# Reading a minibinder's interface with L-fuculose phosphate aldolase

A phenylalanine stands out from a helix of the target, L-fuculose phosphate aldolase from Gammaproteobacteria, offering an aromatic face amid mostly polar neighbours. We follow a 73-residue minibinder at this site as its side chains are replaced. All structures and binding effects here are computed predictions, not measurements.

Target sequence: MEWRKERGQLIAALHGMDSAQLSPGASGNASVKTADGGMLISATGQVAAHARPLDLVYIDAKGKTGDGQLKPSSEWRMHWQIYQDHPSAGGIVHCHSRFATVLACQRRSIPAFHYMVAIAGGDSIPCAPYALYGSEALSQEVSRTLFERKACLLANHGQIAYNSDPVKALSLAKEVEALAANYYYSLQNGGPTLLSEQEMRDVLSQYANYGCQK

Starting binder: MILSDEEVRRIIARARSEEELLEELKRAGEEAAATGDPLVLEAFMKKAARGLSEAGKPGLFDEFREIYFALRQ

Here is the predicted structure of the unmutated complex.
């Protein structure tokens, strides 16, 4: 079976999405980059908990799916675009996790209300502009937004995170959901006090010294 | 060859116009591209995107993004 290691990583990430309750129903998808410049992605309608290595769909570097495979996730284009634009990306997780989706439907970025916002690489988690799901326009907006951060919200849609492999991308997506939940509750309780620009610079400097942000 | 975030911030702070800013970023991008390592060029691109955002100039990112894709070829 080709890409055995990559399939194992992607299956672990898909099962982890279910365990973390990030993929209600069949709404989420994840992918892993292959060494030939292609990717493996979850199939359309895949329930994350039940994903098996043979259920994954290969898409080559030109965006072609060979004959005899299941249909890939309807959202495969934005995964493919991220891999084309971001050489460091080796895994991607996309989900409609509850609190990230609540904020996304308000077209709201997550500001520096908590120091852990820095895990996405800056002082915010942005919300990419709205575009139709599965469209080329969405793929371009998401990939563009991810030049600033490793994760973003998708307006009226959900969240997406990338990292060097899909298991690390899952870890980031879990933190985005946790931050979204805390921010949601802070807003309901009179709004949070934000960290200043200097306070967030200090956090980012300290994260760089610990070397744990890959 | 690899500029730090601080060095990128200095380029942005010193530029006297948006035209000069894009020329300086292009020059730095060309140096990163000359390494032949796409990860070096990507790292520079991300530092530039962050720096432009911090400076209140996110609208310049689209112009710089076109330079980035031209350099990757």
């Amino acid at each position: 079976m080709e890409w055995r290691k990559e399939r194992g990583q992607l299956i672990a990430a898909l099962h982890g999405m279910d365990s973390a309750q990030l993929s209600p129903g069949a709404s989420g998808n994840a992918s892993v980059k292959t060494a030939d410049g292609g990717m493996l992605i979850s199939a359309t309608g895949q329930v994350a908990a039940h994903a098996r290595p043979l259920d994954l769909v290969y898409i080559d570097a030109k965006g072609k799916t060979g004959d005899g495979q299941l249909k890939p996730s309807s959202e495969w284009r934005m995964h493919w675009q991220i891999y084309q634009d971001h050489p460091s990306a080796g895994g991607i997780v996309h989900c409609h996790s509850r609190f990230a989706t609540v904020l996304a439907c308000q077209r709201r970025s997550i500001p520096a209300f908590h120091y852990m916002v820095a895990i996405a690489g800056g002082d915010s988690i942005p919300c990419a502009p709205y575009a139709l799901y599965g469209s080329e326009a969405l793929s371009q907006e998401v990939s563009r937004t991810l030049f600033e951060r490793k994760a973003c919200l998708l307006a009226n849609h959900g969240q997406i995170a990338y990292n060097s492999d899909p298991v690390k991308a899952l870890s980031l997506a879990k933190e985005v959901e946790a931050l979204a939940a805390n921010y949601y509750y802070s807003l309901q309780n009179g709004g949070p006090t934000l960290l200043s620009e200097q306070e967030m610079r200090d956090v980012l400097s300290q994260y760089a010294n610990y070397g744990c942000q890959k | 060859m690899i500029l730090s975030d601080e060095e990128v911030r200095r380029i942005i702070a010193r530029a006297r116009s948006e035209e000069e800013l894009l020329e300086e970023l292009k020059r730095a991008g060309e140096e990163a591209a000359a390494t032949g390592d796409p990860l070096v060029l990507e790292a520079f691109m991300k530092k530039a995107a962050r720096g432009l955002s911090e400076a209140g100039k996110p609208g310049l990112f689209d112009e710089f993004r076109e330079i980035y894709f031209a350099l990757r070829q």

The phenylalanine is target Phe147, and binder Met45, Lys46, Ala49, Phe61 and Tyr68 gather around it from helices 3 and 4. The same helices meet the target stretch from Gln84 to Ser88, where a helix gives way to a loop. Each round modifies the template, meaning the best design so far, and only improvements are carried forward.

## 1. E42W

Binder Glu42, on helix 3, rests against target His86, Pro87 and Ser88 and hydrogen-bonds to the serine's backbone and side chain. It seems that E42W, placed in the template, is highly unfavorable to predicted binding. No reliable pose emerges, plausibly because a bulky indole cannot accept the hydrogen bonds that the carboxylate does.

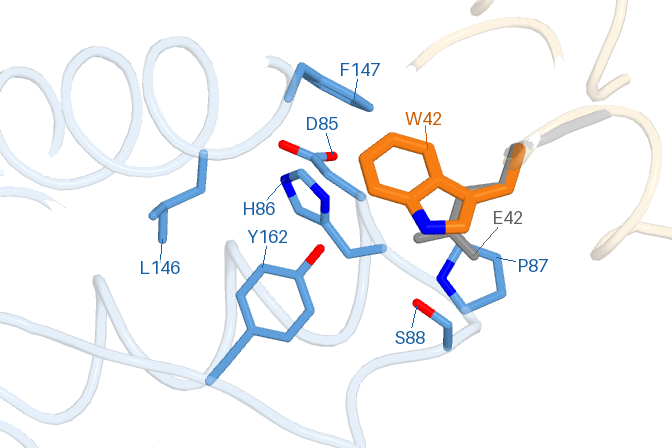
E42W overlaid on the template's pose near target His86, Pro87 and Ser88, with the old side chain gray, the new one orange and target residues blue. Here and below, any dashes link polar atoms that lie close in one sampled model; the text goes by what most predictions agree on, which may be fewer bonds.

## 2. E42L

Leucine now replaces the same glutamate beside target Ser88. E42L makes predicted binding much weaker, and the binder cannot be placed with confidence. Leucine is far smaller than tryptophan, so the loss of polar bonds explains the two results better than bulk alone.

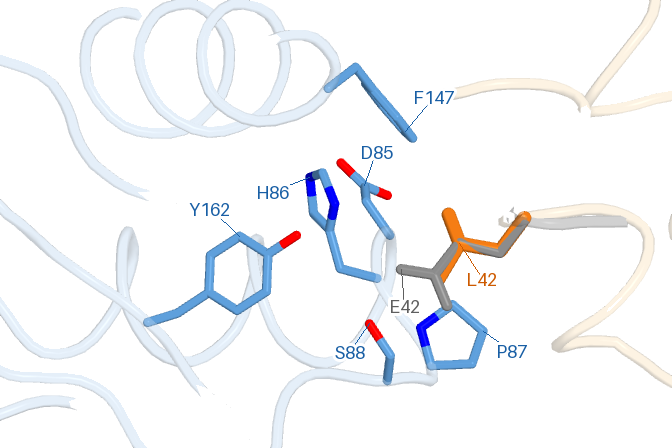
E42L overlaid on the template's pose, beside target His86, Pro87 and Ser88.

## 3. Y68L

Binder Tyr68, on helix 4, hydrogen-bonds to the backbone of target Asp85 and leans on Phe147. The computed effect of Y68L is unfavorable for binding. Leu68 keeps no steady contact, and the binder adopts a different pose. Tyrosine probably links the two parts of the site through a reach and a hydroxyl that leucine lacks.

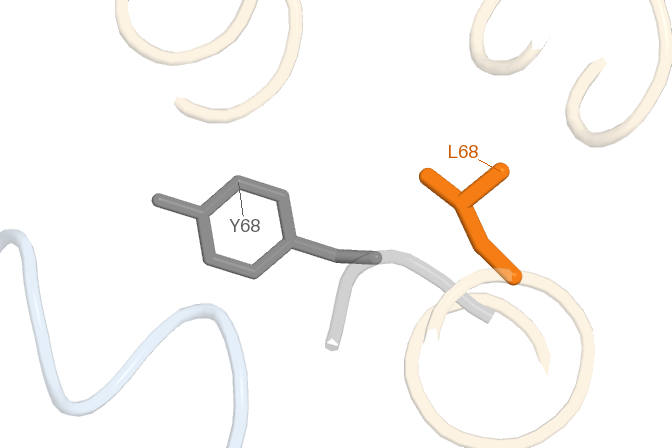
Y68L with the old binder overlaid on the new pose and no target residue close enough to draw.

## 4. P38E

Binder Pro38, on helix 3, sits against target Pro87. In the model, P38E appears favorable to binding, and it joins the template. Glu38 touches the same proline, so the contacts do not explain the gain. A charged side chain may simply suit this edge of the interface, where water is likely to be close.

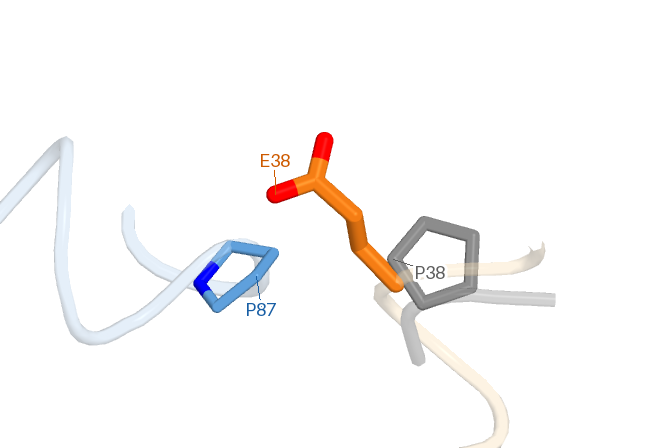
P38E beside target Pro87.

## 5. E38F/E42T/A49W

On binder helix 3, Glu38 touches target Pro87, Glu42 bonds to Ser88, and Ala49 lies against Phe147. Together, E38F/E42T/A49W makes predicted binding much weaker. There is no dependable pose to inspect. Losing Glu42 is a reasonable suspect after rounds 1 and 2, but this round cannot separate the replacements.

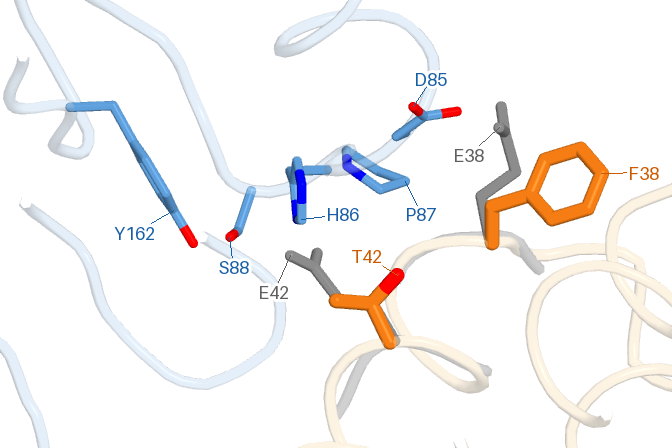
E42T and E38F overlaid on the template's pose, near target His86, Pro87 and Ser88.

## 6. E38F

Here only binder Glu38, the neighbour of target Pro87, changes. For E38F, the predicted effect is strongly unfavorable. The binder's placement becomes uncertain, so this replacement alone could account for a loss like that of round 5. Since proline and glutamate both fit, a large aromatic ring may be too bulky here.

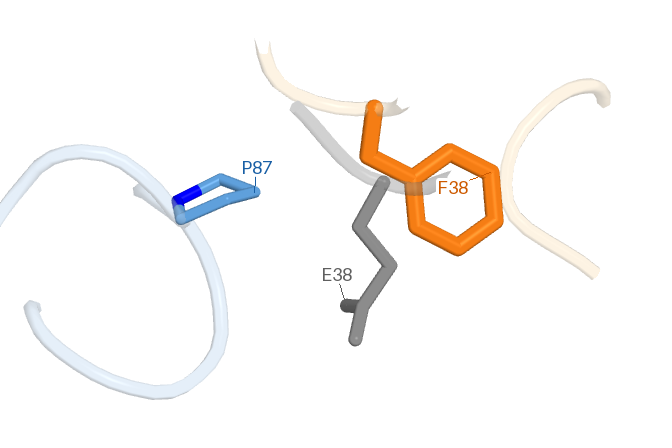
E38F beside target Pro87.

## 7. E42L

Leucine again replaces binder Glu42, the partner of target Ser88, now with Glu38 present. It seems that E42L is highly unfavorable to modelled binding in this template too. No convincing pose is found, which suggests that a glutamate one helical turn away cannot take over the bonds to the loop.

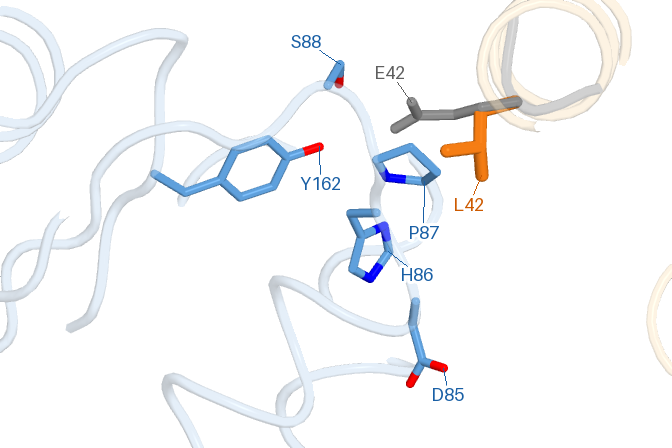
E42L overlaid on the template's pose, near target His86, Pro87, Ser88 and Tyr162.

## 8. F69R

Binder Phe69, on helix 4, lies against target Asp85, Ser143, Arg144 and Phe147 in the current template. F69R makes predicted binding stronger and is carried forward with P38E.

Arg69 forms a salt bridge with target Asp85 and a hydrogen bond to Gln140. A positive group probably suits the aspartate better than a nonpolar ring does. Other contacts shift too: binder Met45 meets target Phe147, Arg50 meets Glu148, and the Pro58 backbone bonds to Arg144. Binder Lys46 loses its bond to target His86 and Phe61 leaves Glu148, while binder Arg65 escapes the like charge of target Arg144. The gain may reflect this whole adjustment.

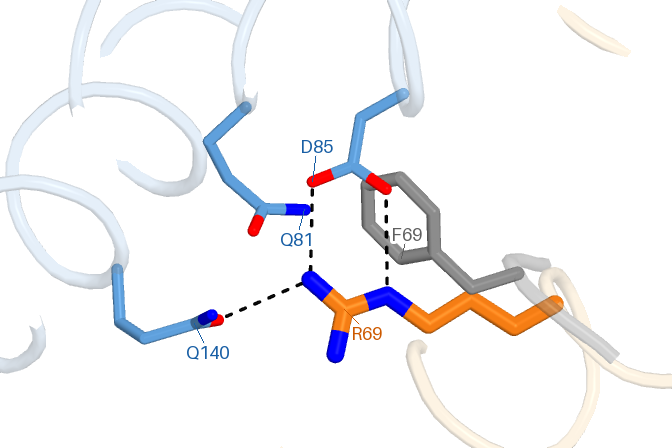
F69R with the old binder overlaid on the new pose, near target Gln81, Asp85 and Gln140.

## 9. E18P

Binder Glu18 lies on helix 2 and has no lasting contact with the target. The computed effect of E18P is roughly neutral, so the template stays. Pro18 also makes no contact. Proline often disturbs helices, but this position seems to tolerate it.

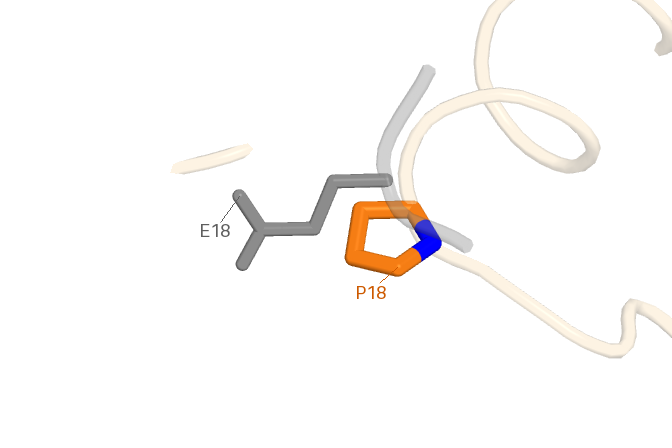
E18P, with no target residue close enough to draw.

## 10. K46Y

Binder Lys46, on helix 3, lies along target Phe147 and hydrogen-bonds to Tyr162. Placed in the template, K46Y appears highly unfavorable to predicted binding.

Tyr46 keeps both contacts and adds packing and a hydrogen bond with target His86. Elsewhere, binder Arg65 reaches target Phe147 and binder Arg50 leaves Glu148. These contacts do not explain so large a drop. Lysine's charge or slender, flexible shape may matter, and a busier interface need not be a better one.

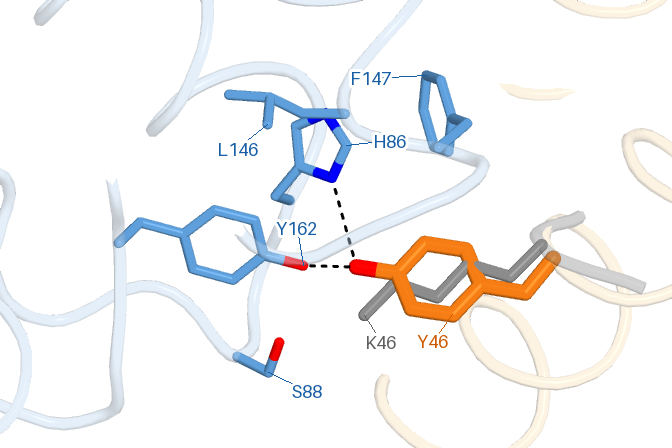
K46Y among target His86, Phe147 and Tyr162.

## 11. P58Q

Binder Pro58, on helix 4, hydrogen-bonds through its backbone to target Arg144. P58Q makes predicted binding essentially no different and is not kept. Gln58 bonds to target Glu148 instead, so one polar contact is apparently traded for another of similar worth.

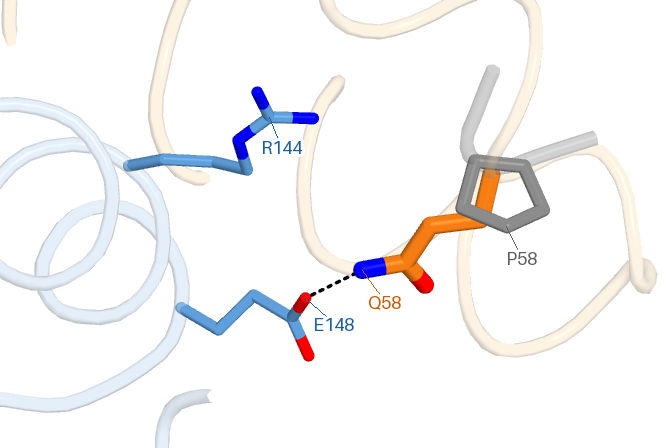
P58Q with target Arg144 and Glu148.

## 12. M45L/R50A/R72A

Binder Met45 touches target Phe147, Arg50 touches Glu148, and Arg72 bonds to the Gln84 backbone while resting on Pro87. For M45L/R50A/R72A, the predicted effect is strongly unfavorable.

Leu45 still meets Phe147, but neither alanine holds a contact. Although binder Lys46 gains bonds to target His86 and the Leu146 backbone, binder Arg69 loses its salt bridge, and Pro58 and Arg65 lose hydrogen bonds. Shortening the arginines may loosen the rim of the interface, though no replacement is tested alone.

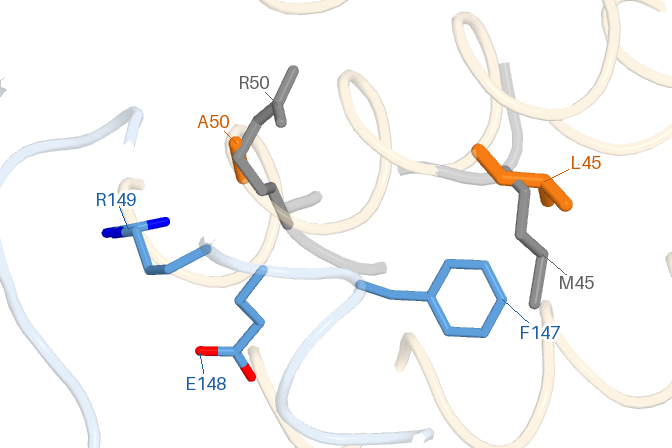
R50A and M45L near target Phe147, Glu148 and Arg149.

## 13. M45Y/F61A/D62E

Binder Met45 and Phe61 both touch target Phe147. Phe61 also lies against target Arg144, with which binder Asp62 forms a salt bridge. It seems that M45Y/F61A/D62E is unfavorable to computed binding.

Tyr45 only grazes Phe147, while Ala61 and Glu62 have no steady partners. On binder helix 3, Lys46 and Arg50 gain hydrogen bonds, but on helix 4, Pro58 and Arg65 lose bonds and Arg69 loses its salt bridge. The combination probably loosens helix 4.

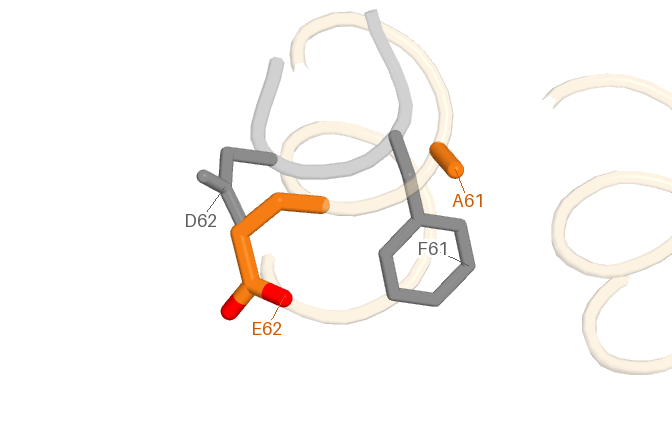
F61A and D62E with the old binder overlaid on the new pose and no target residue close enough to draw.

## 14. M45Y/K46R/L60A

Binder Met45 and Lys46 contact target Phe147, Lys46 also bonds to Tyr162, and Leu60 has no regular target partner. M45Y/K46R/L60A makes predicted binding much weaker, leaving no trustworthy pose. The larger side chains might crowd Phe147, or removing the leucine might unsettle the binder's own fold.

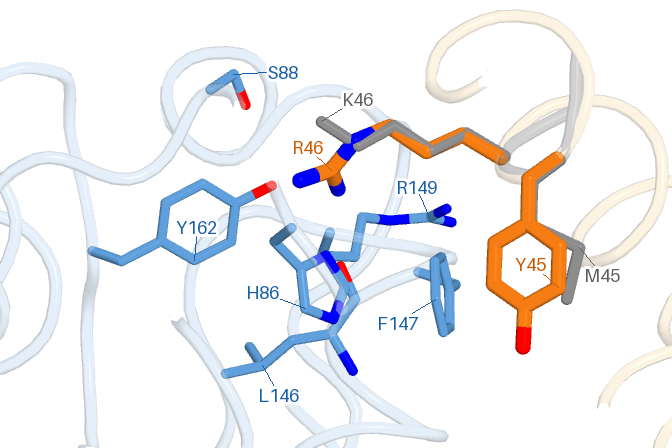
K46R and M45Y overlaid on the template's pose, near target His86, Phe147 and Tyr162.

## 15. K46N/F61I/R69G

This round changes binder Lys46 and Phe61, both against target Phe147, and Arg69, the partner of target Asp85 and Gln140. The modelled effect of K46N/F61I/R69G is strongly unfavorable, and the binder's position is unresolved. Shorter side chains probably give up several contacts at once, and glycine may weaken the helix, but their shares are unknown.

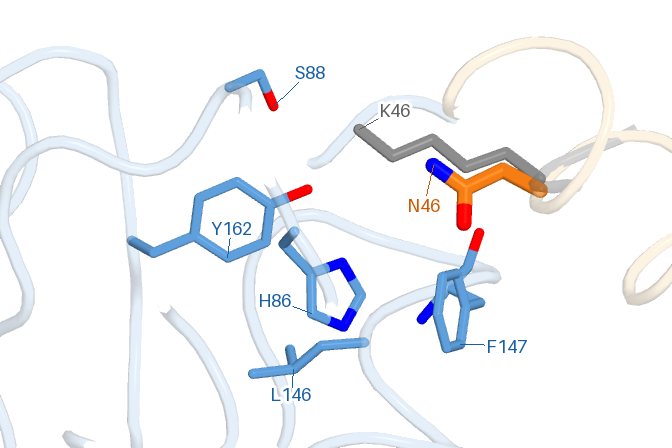
K46N overlaid on the template's pose, near target His86, Phe147 and Tyr162.

## 16. M45Y/K46R/G59Q

Binder Met45 and Lys46, beside target Phe147, now change along with Gly59, which only brushes target Arg144. In the template, M45Y/K46R/G59Q appears highly unfavorable to predicted binding. No pose is reliable. Sharing M45Y/K46R with round 14 casts suspicion on that pair without isolating either member, and keeping the positive charge at position 46 is not enough here.

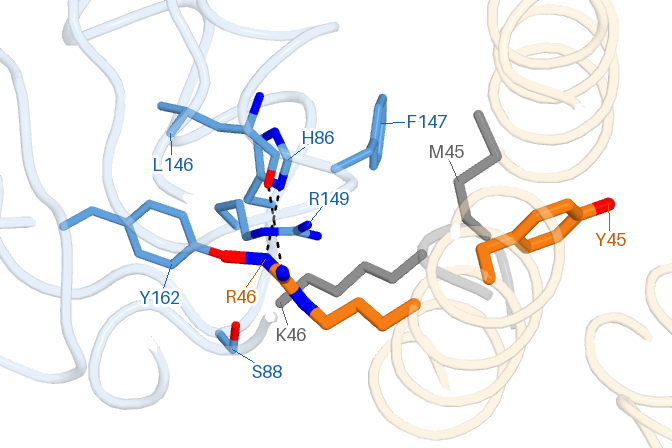
K46R and M45Y near target His86, Phe147 and Tyr162.

## 17. E18P/A43S/F64L

Binder Glu18, Ala43 and Phe64 sit on helices 2, 3 and 4 respectively, and none steadily touches the target. E18P/A43S/F64L makes predicted binding stronger, and all three replacements are kept.

The new residues make no steady contact either. Binder Ala49 leaves target Phe147, Arg50 leaves Glu148, and Arg65 loses its bond to the Gln140 backbone, so the contacts do not explain the gain. A change in how the binder's helices fit together is possible. E18P alone is neutral in round 9, which points toward A43S, F64L or a combined effect.

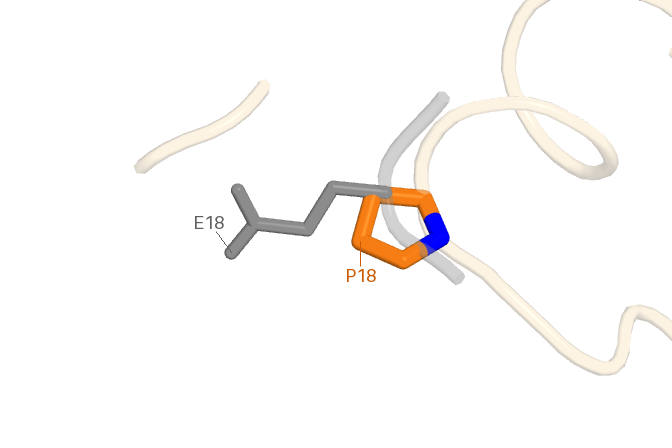
E18P, with no target residue near enough to show.

## The final design

The best design overall comes from round 17 and carries E18P/P38E/A43S/F64L/F69R. It is predicted to bind far better than the starting binder, and its interface is modelled with confidence.

Final binder: MILSDEEVRRIIARARSPEELLEELKRAGEEAAATGDELVLESFMKKAARGLSEAGKPGLFDELREIYRALRQ

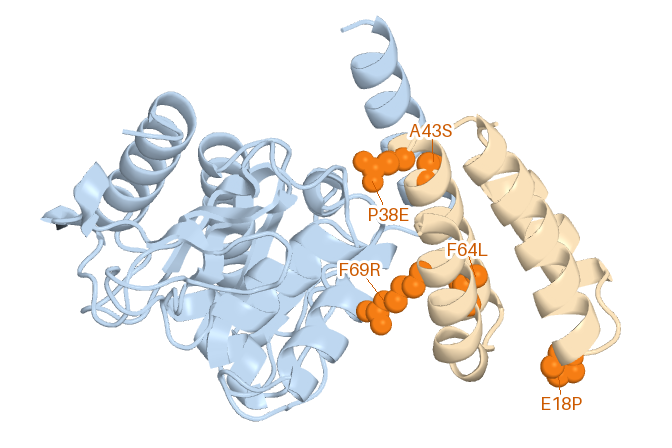
The whole final complex, with the target pale blue, the binder pale orange and side chains that differ from the start as orange spheres.

## What this target wants from a binder

At the target loop from His86 to Ser88, the predictions favor a glutamate at binder position 42 to hydrogen-bond with Ser88. Binder Leu39 packs alongside it, and glutamate is the preferred residue of those tried at position 38.

Around target Phe147, they favor keeping binder Met45, Lys46, Phe61 and Tyr68. The evidence is most direct for Lys46 and Tyr68, which each combine packing with a hydrogen bond, to target Tyr162 and the Asp85 backbone respectively. Met45 and Phe61 are tested only in combinations.

At the polar rim, they favor complementary partners, most clearly binder Arg69 against target Asp85 and Gln140. Binder Asp62 at target Arg144 and binder Arg72 at the target Gln84 backbone have less direct support. Positions 18 and 58 tolerate the replacements tried, and changes outside the contact surface can help.

The predictions argue against tryptophan or leucine at 42, phenylalanine at 38, tyrosine at 46, leucine at 68, combinations containing M45Y/K46R, and shortening several interface side chains at once.